# Side-chain substitutions in a minibinder against a hemerythrin domain

The target was a hemerythrin domain-containing protein from Caulobacteraceae, possibly one domain of a longer chain. Its binding site was a mostly helical surface, with small and hydrophobic side chains bordered by charged ones.

Target sequence: MAPSRAQVAETPDDLLSDPIAWLFAEHHRHRQFCDLMQRTSMATNYDEALLSWLLDFVVHELALHVLDEEEDLFPLMRARAQPEDDLDKVLTRLSGEHAKDLTRAAAVRRHLETCLRQQAPISRSNVRRRALESFAVQERSHLALENAVVLPIARLRLTERDLVELSNRLATRRGIARRPARRADPKIGAG

Starting minibinder, 64 residues: MGKKTVKIIFEAFIEMIEYKLKNGIPTGQYIDDIYVALDIIKENGDKELYSKMSKVLDKVKAAS

Computed backbone of the complex, before any changes:
């Protein structure tokens, strides 16, 4: 089957009410992106719309996801960690992987830009094909560790207040409107 | 990771996957996660949990 952006699902905004579930859905979307990137790296036809879409994703969506974790999720988890979680080691490893991922993404960006300028498929260059494949393999491994360890511990340790704060930060980063919970005030001036 | 945390998170994961298998919900997306879980459980030394997770991997591969 020919590669298509239809292979990559959208994450529903209303899932942000459960931000851990939203992050699992984002990881699934990013895995589908990695699968699409690998398939596209081997395709022999030139598909400008698909390459442009991959370029936009790697430039914008990866950086947003790294910020979601580095600025919002990981600090909350460190604040709630218990000693037996041994969380610091795994989060430090993942932060190092984020830096490497951003470096690989910059290289992938340049390869996609070159393919678009030359109107050429990625597969014409073994260097470009291998760069996209390496990015996808490394990103899948990274996402698997987050799914298997980080998100389950987050669900175990984060408080309700932490989850509300996480939801709000994730939404704000994307310009998504969220209504705050109101539960303590029915007797204040409400007529 | 401590043995208690490993047991809590991966037993819950197994329950979630087995629920999905029973109800015909696709589970193929979890294969990478299961391999990571197996590595962690192996390093942790919980042979019973490792066996349970290995059986789950087999079921997921068979259903995929």
């Amino acid at each position: 089957m020919a590669p298509s952006r239809a292979q990559v699902a959208e994450t529903p905004d209303d899932l942000l009410s459960d931000p851990i579930a939203w992050l699992f859905a984002e990881h699934h979307r990013h895995r589908q992106f990695c699968d699409l990137m690998q398939r596209t790296s081997m395709a022999t036809n030139y598909d400008e719309a698909l390459l442009s879409w991959l370029l936009d994703f790697v430039v914008h969506e990866l950086a947003l996801h790294v910020l979601d974790e580095e600025e919002d999720l990981f600090p909350l988890m460190r604040a709630r960690a218990q000693p037996e979680d041994d969380l610091d080691k795994v989060l430090t490893r993942l932060s190092g992987e984020h830096a490497k991922d951003l470096t690989r993404a910059a290289a992938v960006r340049r390869h996609l830009e070159t393919c678009l300028r030359q109107q050429a498929p990625i597969s014409r260059s073994n260097v470009r094909r291998r760069a996209l494949e390496s990015f996808a393999v490394q990103e899948r491994s990274h996402l698997a560790l987050e799914n298997a360890v980080v998100l389950p511990i987050a669900r175990l340790r984060l408080t309700e207040r932490d989850l509300v704060e996480l939801s709000n930060r994730l939404a704000t980063r994307r310009g998504i409107a969220r209504r705050p919970a109101r539960r303590a005030d029915p007797k204040i001036g409400a007529g | 990771m401590g043995k208690k945390t490993v047991k809590i998170i991966f037993e819950a994961f197994i329950e979630m996957i087995e629920y999905k298998l029973k109800n015909g919900i696709p589970t193929g997306q979890y294969i990478d996660d299961i391999y990571v879980a197996l590595d962690i459980i192996k390093e942790n030394g919980d042979k019973e949990l490792y066996s349970k997770m290995s059986k789950v991997l087999d079921k997921v591969k068979a259903a995929s």

None of these binders was made or assayed; all structures and binding effects were computed.

In the starting model, the binder's first helix lay against target P152, I153 and L156, with its N-terminal end near target E84 and D85. The following loop reached target H28 and R31, and the second helix covered target A144, L145, N147 and A148. Each trial was compared with the baseline, the best design up to that point. Substitutions always refer to the binder.

## Trial 1: K3R

Engineered into the starting design, K3R was predicted to preserve binding. Neither lysine nor arginine at this first-helix position made steady contact with the target, and the positive charge was conserved. The baseline kept K3.

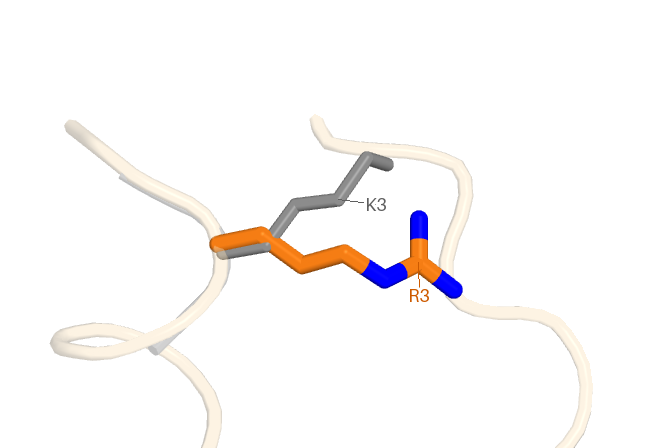
The K3R substitution, with the old side chain gray and the new one orange; target residues, blue in the close-ups, are too distant to appear here. Each close-up shows one of several predicted models, with close polar atoms joined by dashes; a bond that most other predictions lack is treated as absent in the text.

## Trial 2: D32I

For D32I, the predicted binding was weaker than the baseline's. The second-helix aspartate had only grazed target R31, R140 and A144, whereas isoleucine packed against R140 and A144. A branched hydrocarbon may have been a poor neighbor for the charged arginines despite the closer fit. It was not retained.

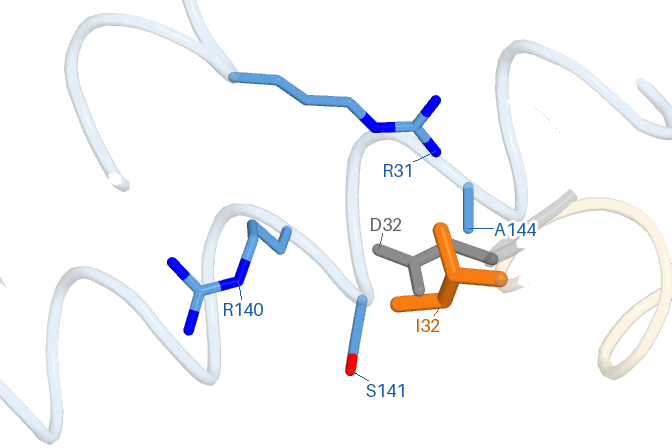
D32I beside target R31, R140, S141 and A144.

## Trial 3: F10L and Q29N

Checked computationally, F10L with Q29N looked like a large downgrade. In the first helix, phenylalanine had packed against target A148, which leucine scarcely reached. In the loop, asparagine kept glutamine's contacts with target H28 and R31. The lost aromatic packing was a plausible cause, though neither substitution was tried alone. Both were discarded.

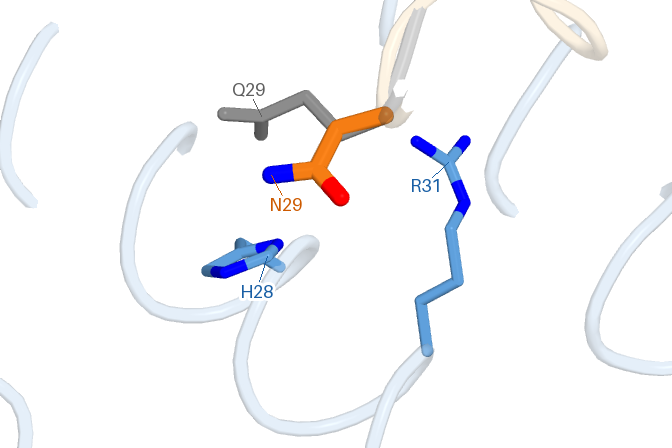
Q29N with target H28 and R31.

## Trial 4: G2K, D32Q, V36F and A37I

What G2K, D32Q, V36F and A37I did, in the model, was sharply reduce binding. Near the N-terminus, K2 kept the backbone hydrogen bond to target E84 and added packing there. In the second helix, Q32 hydrogen-bonded to target R31, F36 covered the same patch as valine, and I37 pressed against target A148. Binder Y19 also reached target P186. These gains did not explain the result, although larger side chains at 36 and 37 may have crowded the helix. The baseline stood.

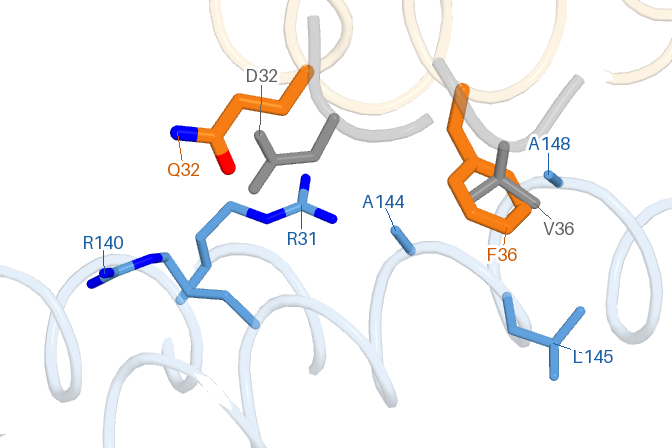
V36F and D32Q among target R31, R140, A144, L145 and A148.

## Trial 5: V36R

The predicted binding outlook for V36R was strongly negative. Arginine met the same target residues as valine: A144, L145 and A148. That nonpolar patch offered no partner for a charge, and probably suited a compact hydrophobic side chain better. V36 stayed.

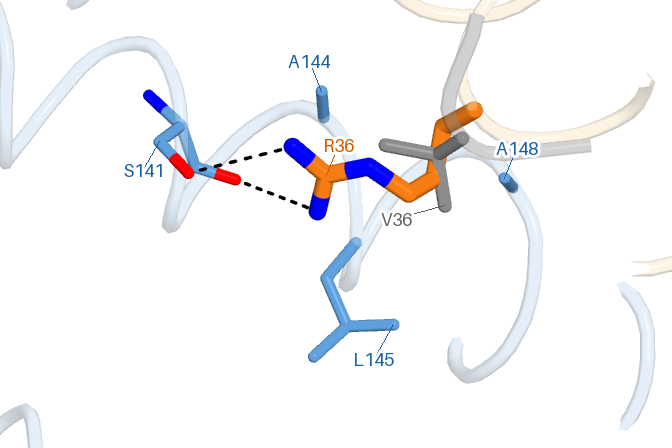
V36R facing target S141, A144, L145 and A148.

## Trial 6: F10Y and Y30S

Introduced together, F10Y and Y30S were predicted to tighten binding. Tyrosine at 10 kept the packing on target A148 and added a hydrogen bond to its backbone, a plausible use for the new hydroxyl. In the loop, S30 lay against target R31, where tyrosine had made no steady contact. Binder I9 gained target L156, while binder T5 lost target I153 and binder Q29 lost target H28. The credit could not be divided, and both substitutions entered the baseline.

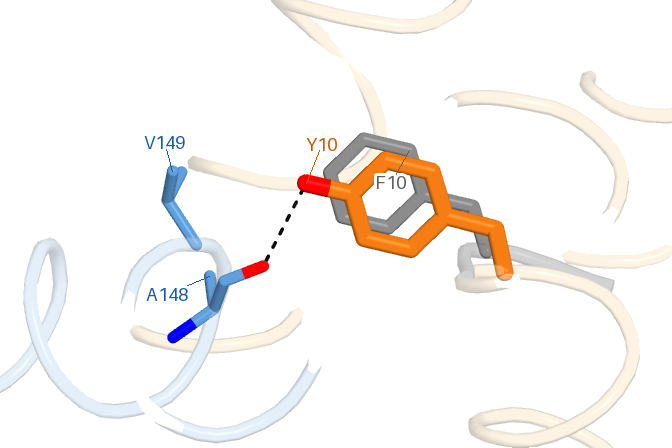
F10Y beside target A148 and V149.

## Trial 7: A12K

For A12K, the computed verdict was improved binding. Alanine at this first-helix position had no steady target contact, and lysine only brushed target L156. Elsewhere, binder Q29 recovered its contacts with target H28 and bonded to target R31 through its backbone, while binder I9 and S30 lost packing. The benefit may have been indirect, since the lysine's own contact explained little. K12 was carried forward.

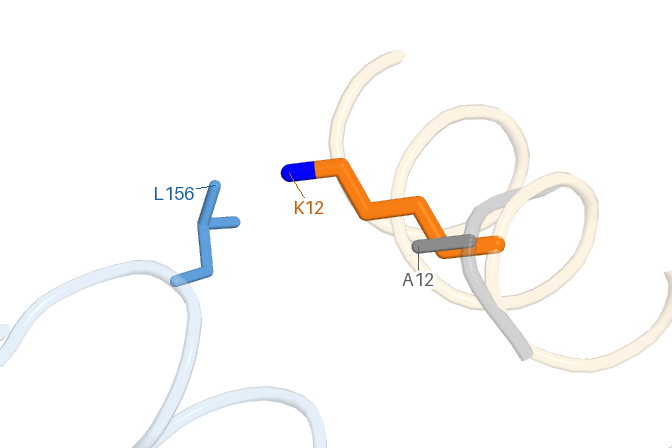
A12K near target L156.

## Trial 8: D32E and A37L

In simulation, D32E with A37L amounted to a major step down. The longer glutamate formed salt bridges with target R31 and R140, and leucine packed on target A148, which alanine had hardly reached. However, binder Y10 lost its packing on that same alanine, binder M1 left target D85, and binder Q29 lost its hydrogen bond to target H28. Leucine may have competed with Y10 for space, but the pair could not be separated. Neither was kept.

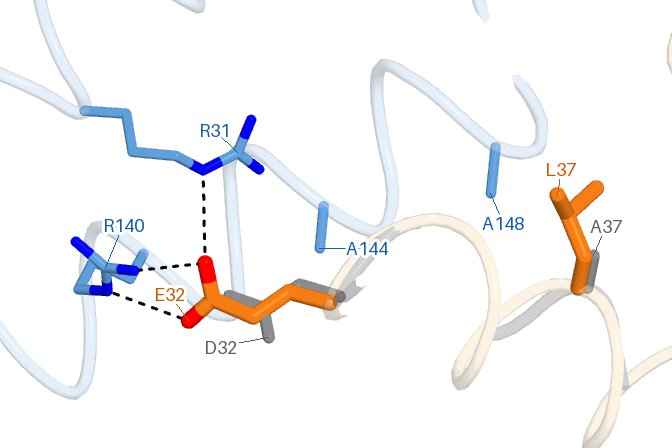
D32E and A37L with target R31, R140, A144 and A148.

## Trial 9: T5V, E11T, Q29F and D32K

The predicted effect of T5V, E11T, Q29F and D32K was to boost binding. The pose shifted. In the first helix, V5 packed on target E84, giving up threonine's contacts with target D85 and I153; position 11 remained off the interface. F29 exchanged glutamine's contacts with target H28 and R31 for packing on target F24, an aromatic pairing that could bury nonpolar surface. K32 lay against target R140, presumably through its hydrocarbon stem.

Binder I9 gained target L156, binder F13 reached target A148, and the backbone of binder G28 bonded to target R31. Binder I8 and Y10 lost packing, and binder D33 lost its salt bridge to target R31. No single substitution could claim the improvement, and all four joined the baseline.

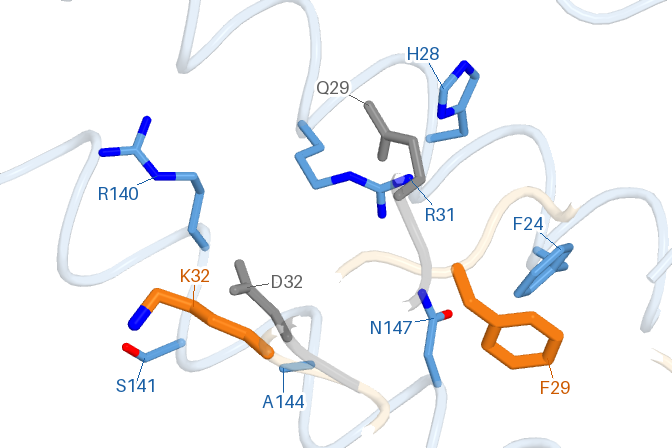
Q29F and D32K among target F24, H28, R31, R140, S141, A144 and N147.

## Trial 10: G28P, F29H, A37V and I40L

With G28P, F29H, A37V and I40L, the computed outlook was far poorer. The variant could not be placed reliably on the target, so its contacts were unknown. In the baseline loop, G28 had bonded to target R31 and F29 had packed on target F24; second-helix A37 and I40 had only skimmed target A148 and V149. Proline may have distorted the loop, though any of the four could have contributed. All were dropped.

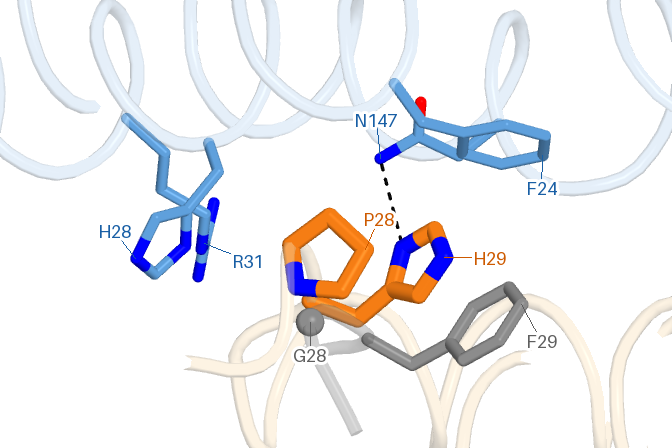
G28P and F29H with target F24, H28, R31 and N147.

## Trial 11: V5W, I8P, S30T and D33E

Built into the baseline, V5W, I8P, S30T and D33E were predicted to loosen binding greatly. W5 left target E84 for D85, V149 and I153, and P8 lost isoleucine's light touch on target L156. T30 still met target R31, while E33 kept aspartate's contacts and added a salt bridge to that arginine. Yet binder M1 lost its packing, and binder G2 and G28 lost their backbone hydrogen bonds. Proline, which lacks the amide hydrogen a helix needs, may have disturbed the first helix. The set was not adopted.

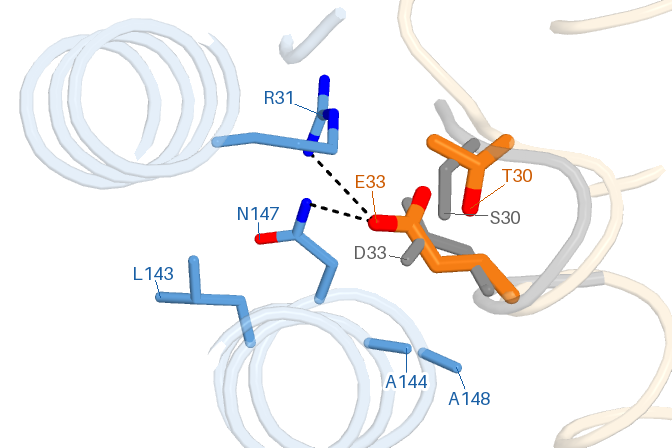
D33E and S30T near target R31, L143, A144, N147 and A148.

## Trial 12: I8T, Y10N, F29K and D33G

The prediction for I8T, Y10N, F29K and D33G was much weaker binding. No dependable pose emerged. Besides the marginal I8, the substitutions removed the side chains that had engaged the target's A148 backbone (Y10), F24 (F29), and A144 and N147 (D33). Their combined loss probably left too little to anchor the binder. The baseline was unchanged.

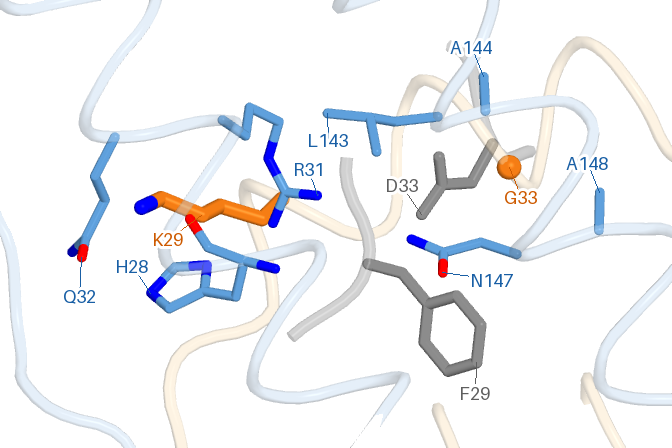
D33G and F29K overlaid on the baseline pose, with target H28, R31, Q32, L143, A144, N147 and A148.

## Trial 13: D33Y

Modelled alone, D33Y looked like a severe downgrade. The second-helix aspartate had fitted against target A144 and N147 and hydrogen-bonded to the latter; with tyrosine, the binder had no reliable placement. The ring was probably too bulky for a site suited to a short acidic group. D33 remained.

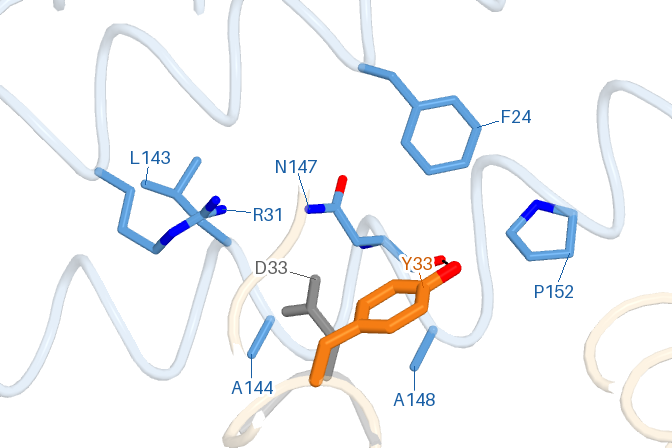
D33Y with target F24, R31, L143, A144, N147, A148 and P152.

## Trial 14: K20N

What K20N did to predicted binding was reduce it. The first-helix lysine had lightly touched target F24, I188 and G191, none of which the shorter asparagine held. Binder V36 also lost its packing on target L145. Lysine's reach may have mattered more than its faint contacts suggested, and it was retained.

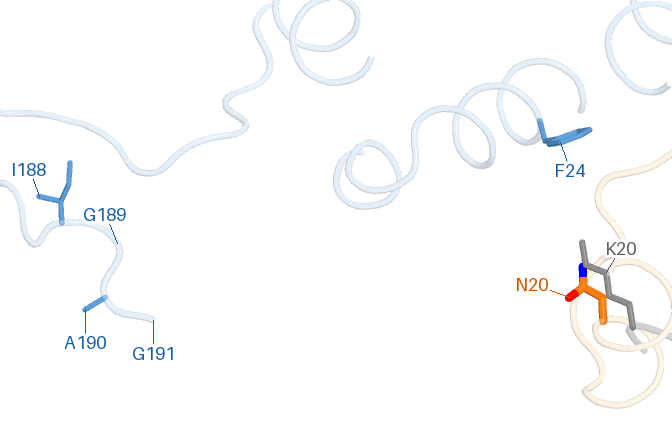
K20N near target F24, I188, G189, A190 and G191.

## Trial 15: V5M and D33N

Prospects for V5M with D33N were computed to be much worse. The binder adopted a different pose: position 5 moved from target E84 to F24, and position 33 left target A144 and N147 for V149 and the backbone of D85. Asparagine nearly matches aspartate in size, so the charge may have helped set the orientation, although methionine could also have been responsible. Neither was carried forward.

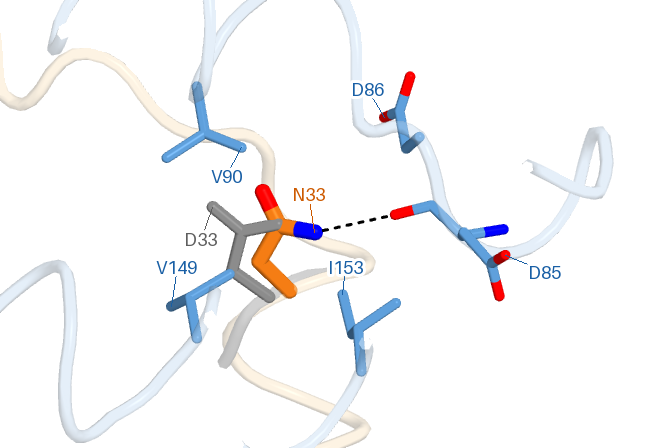
D33N, with the baseline binder overlaid on the variant's pose, near target D85, D86, V90, V149 and I153.

## Trial 16: I9L, Y10F, F29Y and V36T

Applied to the baseline, I9L, Y10F, F29Y and V36T were expected to weaken binding substantially. L9 added target I153 to isoleucine's contacts with P152 and L156, and Y29 still packed on target F24. F10 lost the hydrogen bond to target A148, while T36 brought a hydroxyl to valine's nonpolar patch. These last two changes were plausible costs, though neither was isolated. All four were set aside.

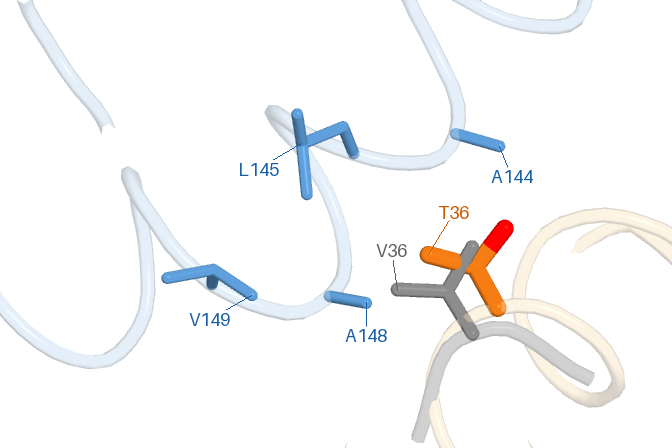
V36T facing target A144, L145, A148 and V149.

## Trial 17: G2Y, I9L, Y19V and K20H

For G2Y, I9L, Y19V and K20H, the model indicated weaker binding. Y2 kept the backbone bond to target E84 and added packing, L9 again gained target I153, and first-helix position 19 had no steady contact before or after. H20 lost lysine's peripheral contacts, as asparagine had, which may have contributed. The baseline was retained.

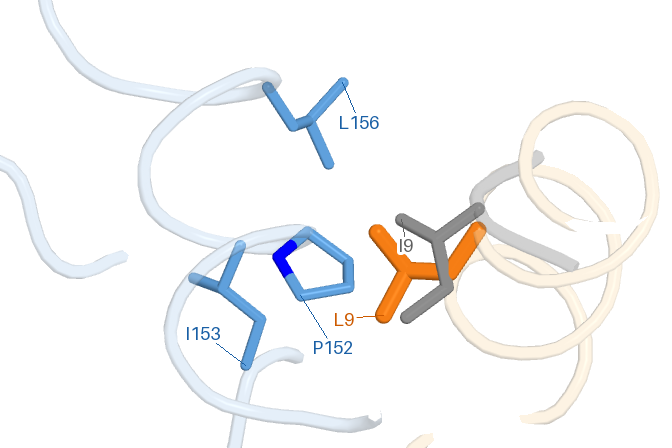
I9L against target P152, I153 and L156.

## Trial 18: I9A, F13Y, D33E and A37K

Assessed computationally, I9A, F13Y, D33E and A37K represented a large downgrade. The variant had no trustworthy pose. Alanine removed most of the side chain that had packed on target P152 and L156, and glutamate lengthened the partner of target N147. Tyrosine and lysine added polar groups at positions that had faced target A148. The cause could not be assigned, and none was kept.

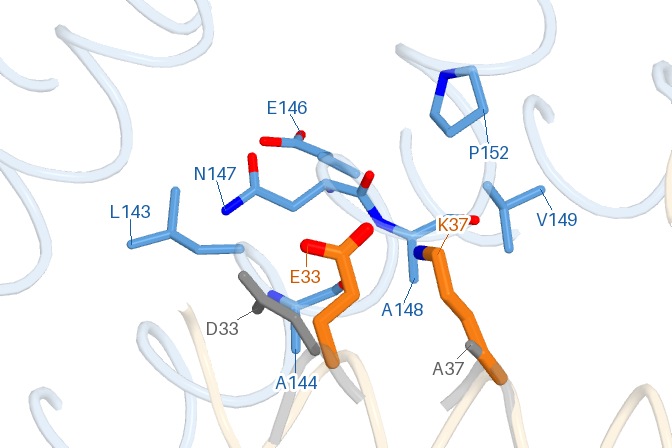
D33E and A37K overlaid on the baseline pose, with target L143, A144, E146, N147, A148, V149 and P152.

## The resulting design

The best design came from trial 9 and carried T5V, F10Y, E11T, A12K, Q29F, Y30S and D32K. It had a confidently modelled interface and was predicted to bind far better than the start.

Final sequence: MGKKVVKIIYTKFIEMIEYKLKNGIPTGFSIKDIYVALDIIKENGDKELYSKMSKVLDKVKAAS

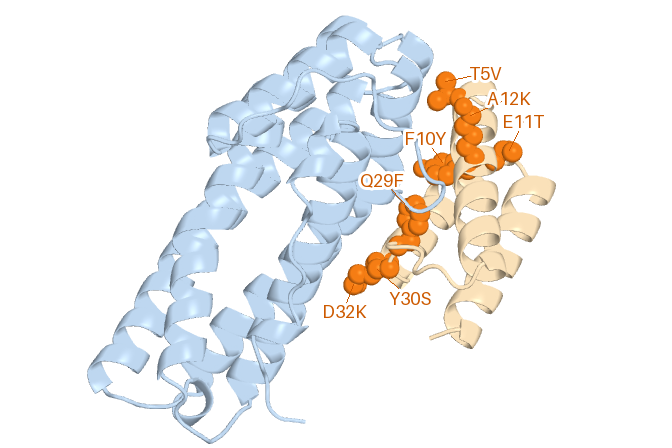
The whole final complex, with the target pale blue, the binder pale orange and side chains that differ from the start as orange spheres.

## What the target wants from a binder

The predictions favored a close fit around target A144, L145, N147 and A148. Binder position 36 was best served by compact, nonpolar valine, and position 33 by aspartate, hydrogen-bonded to target N147. Binder Y10 bonded to the backbone of target A148, F13 packed on that residue, and hydrophobic I9 covered target P152 and L156.

Around this core, the favored design placed aromatic F29 on target F24, G28 and S30 at target R31, and K32 against target R140. Its M1, G2 and V5 engaged target E84 and D85, and its M16 met target G191. Single substitutions supported lysine at binder positions 12 and 20, whereas the gains at 5, 10, 29, 30 and 32 came only in combinations.

The predictions argued against arginine at binder position 36, tyrosine at 33, isoleucine at 32 and asparagine at 20. Enlarging A37 or introducing proline at 8 or 28 also accompanied large predicted losses, though always alongside other substitutions. Additional contacts, even salt bridges, did not ensure better predicted binding.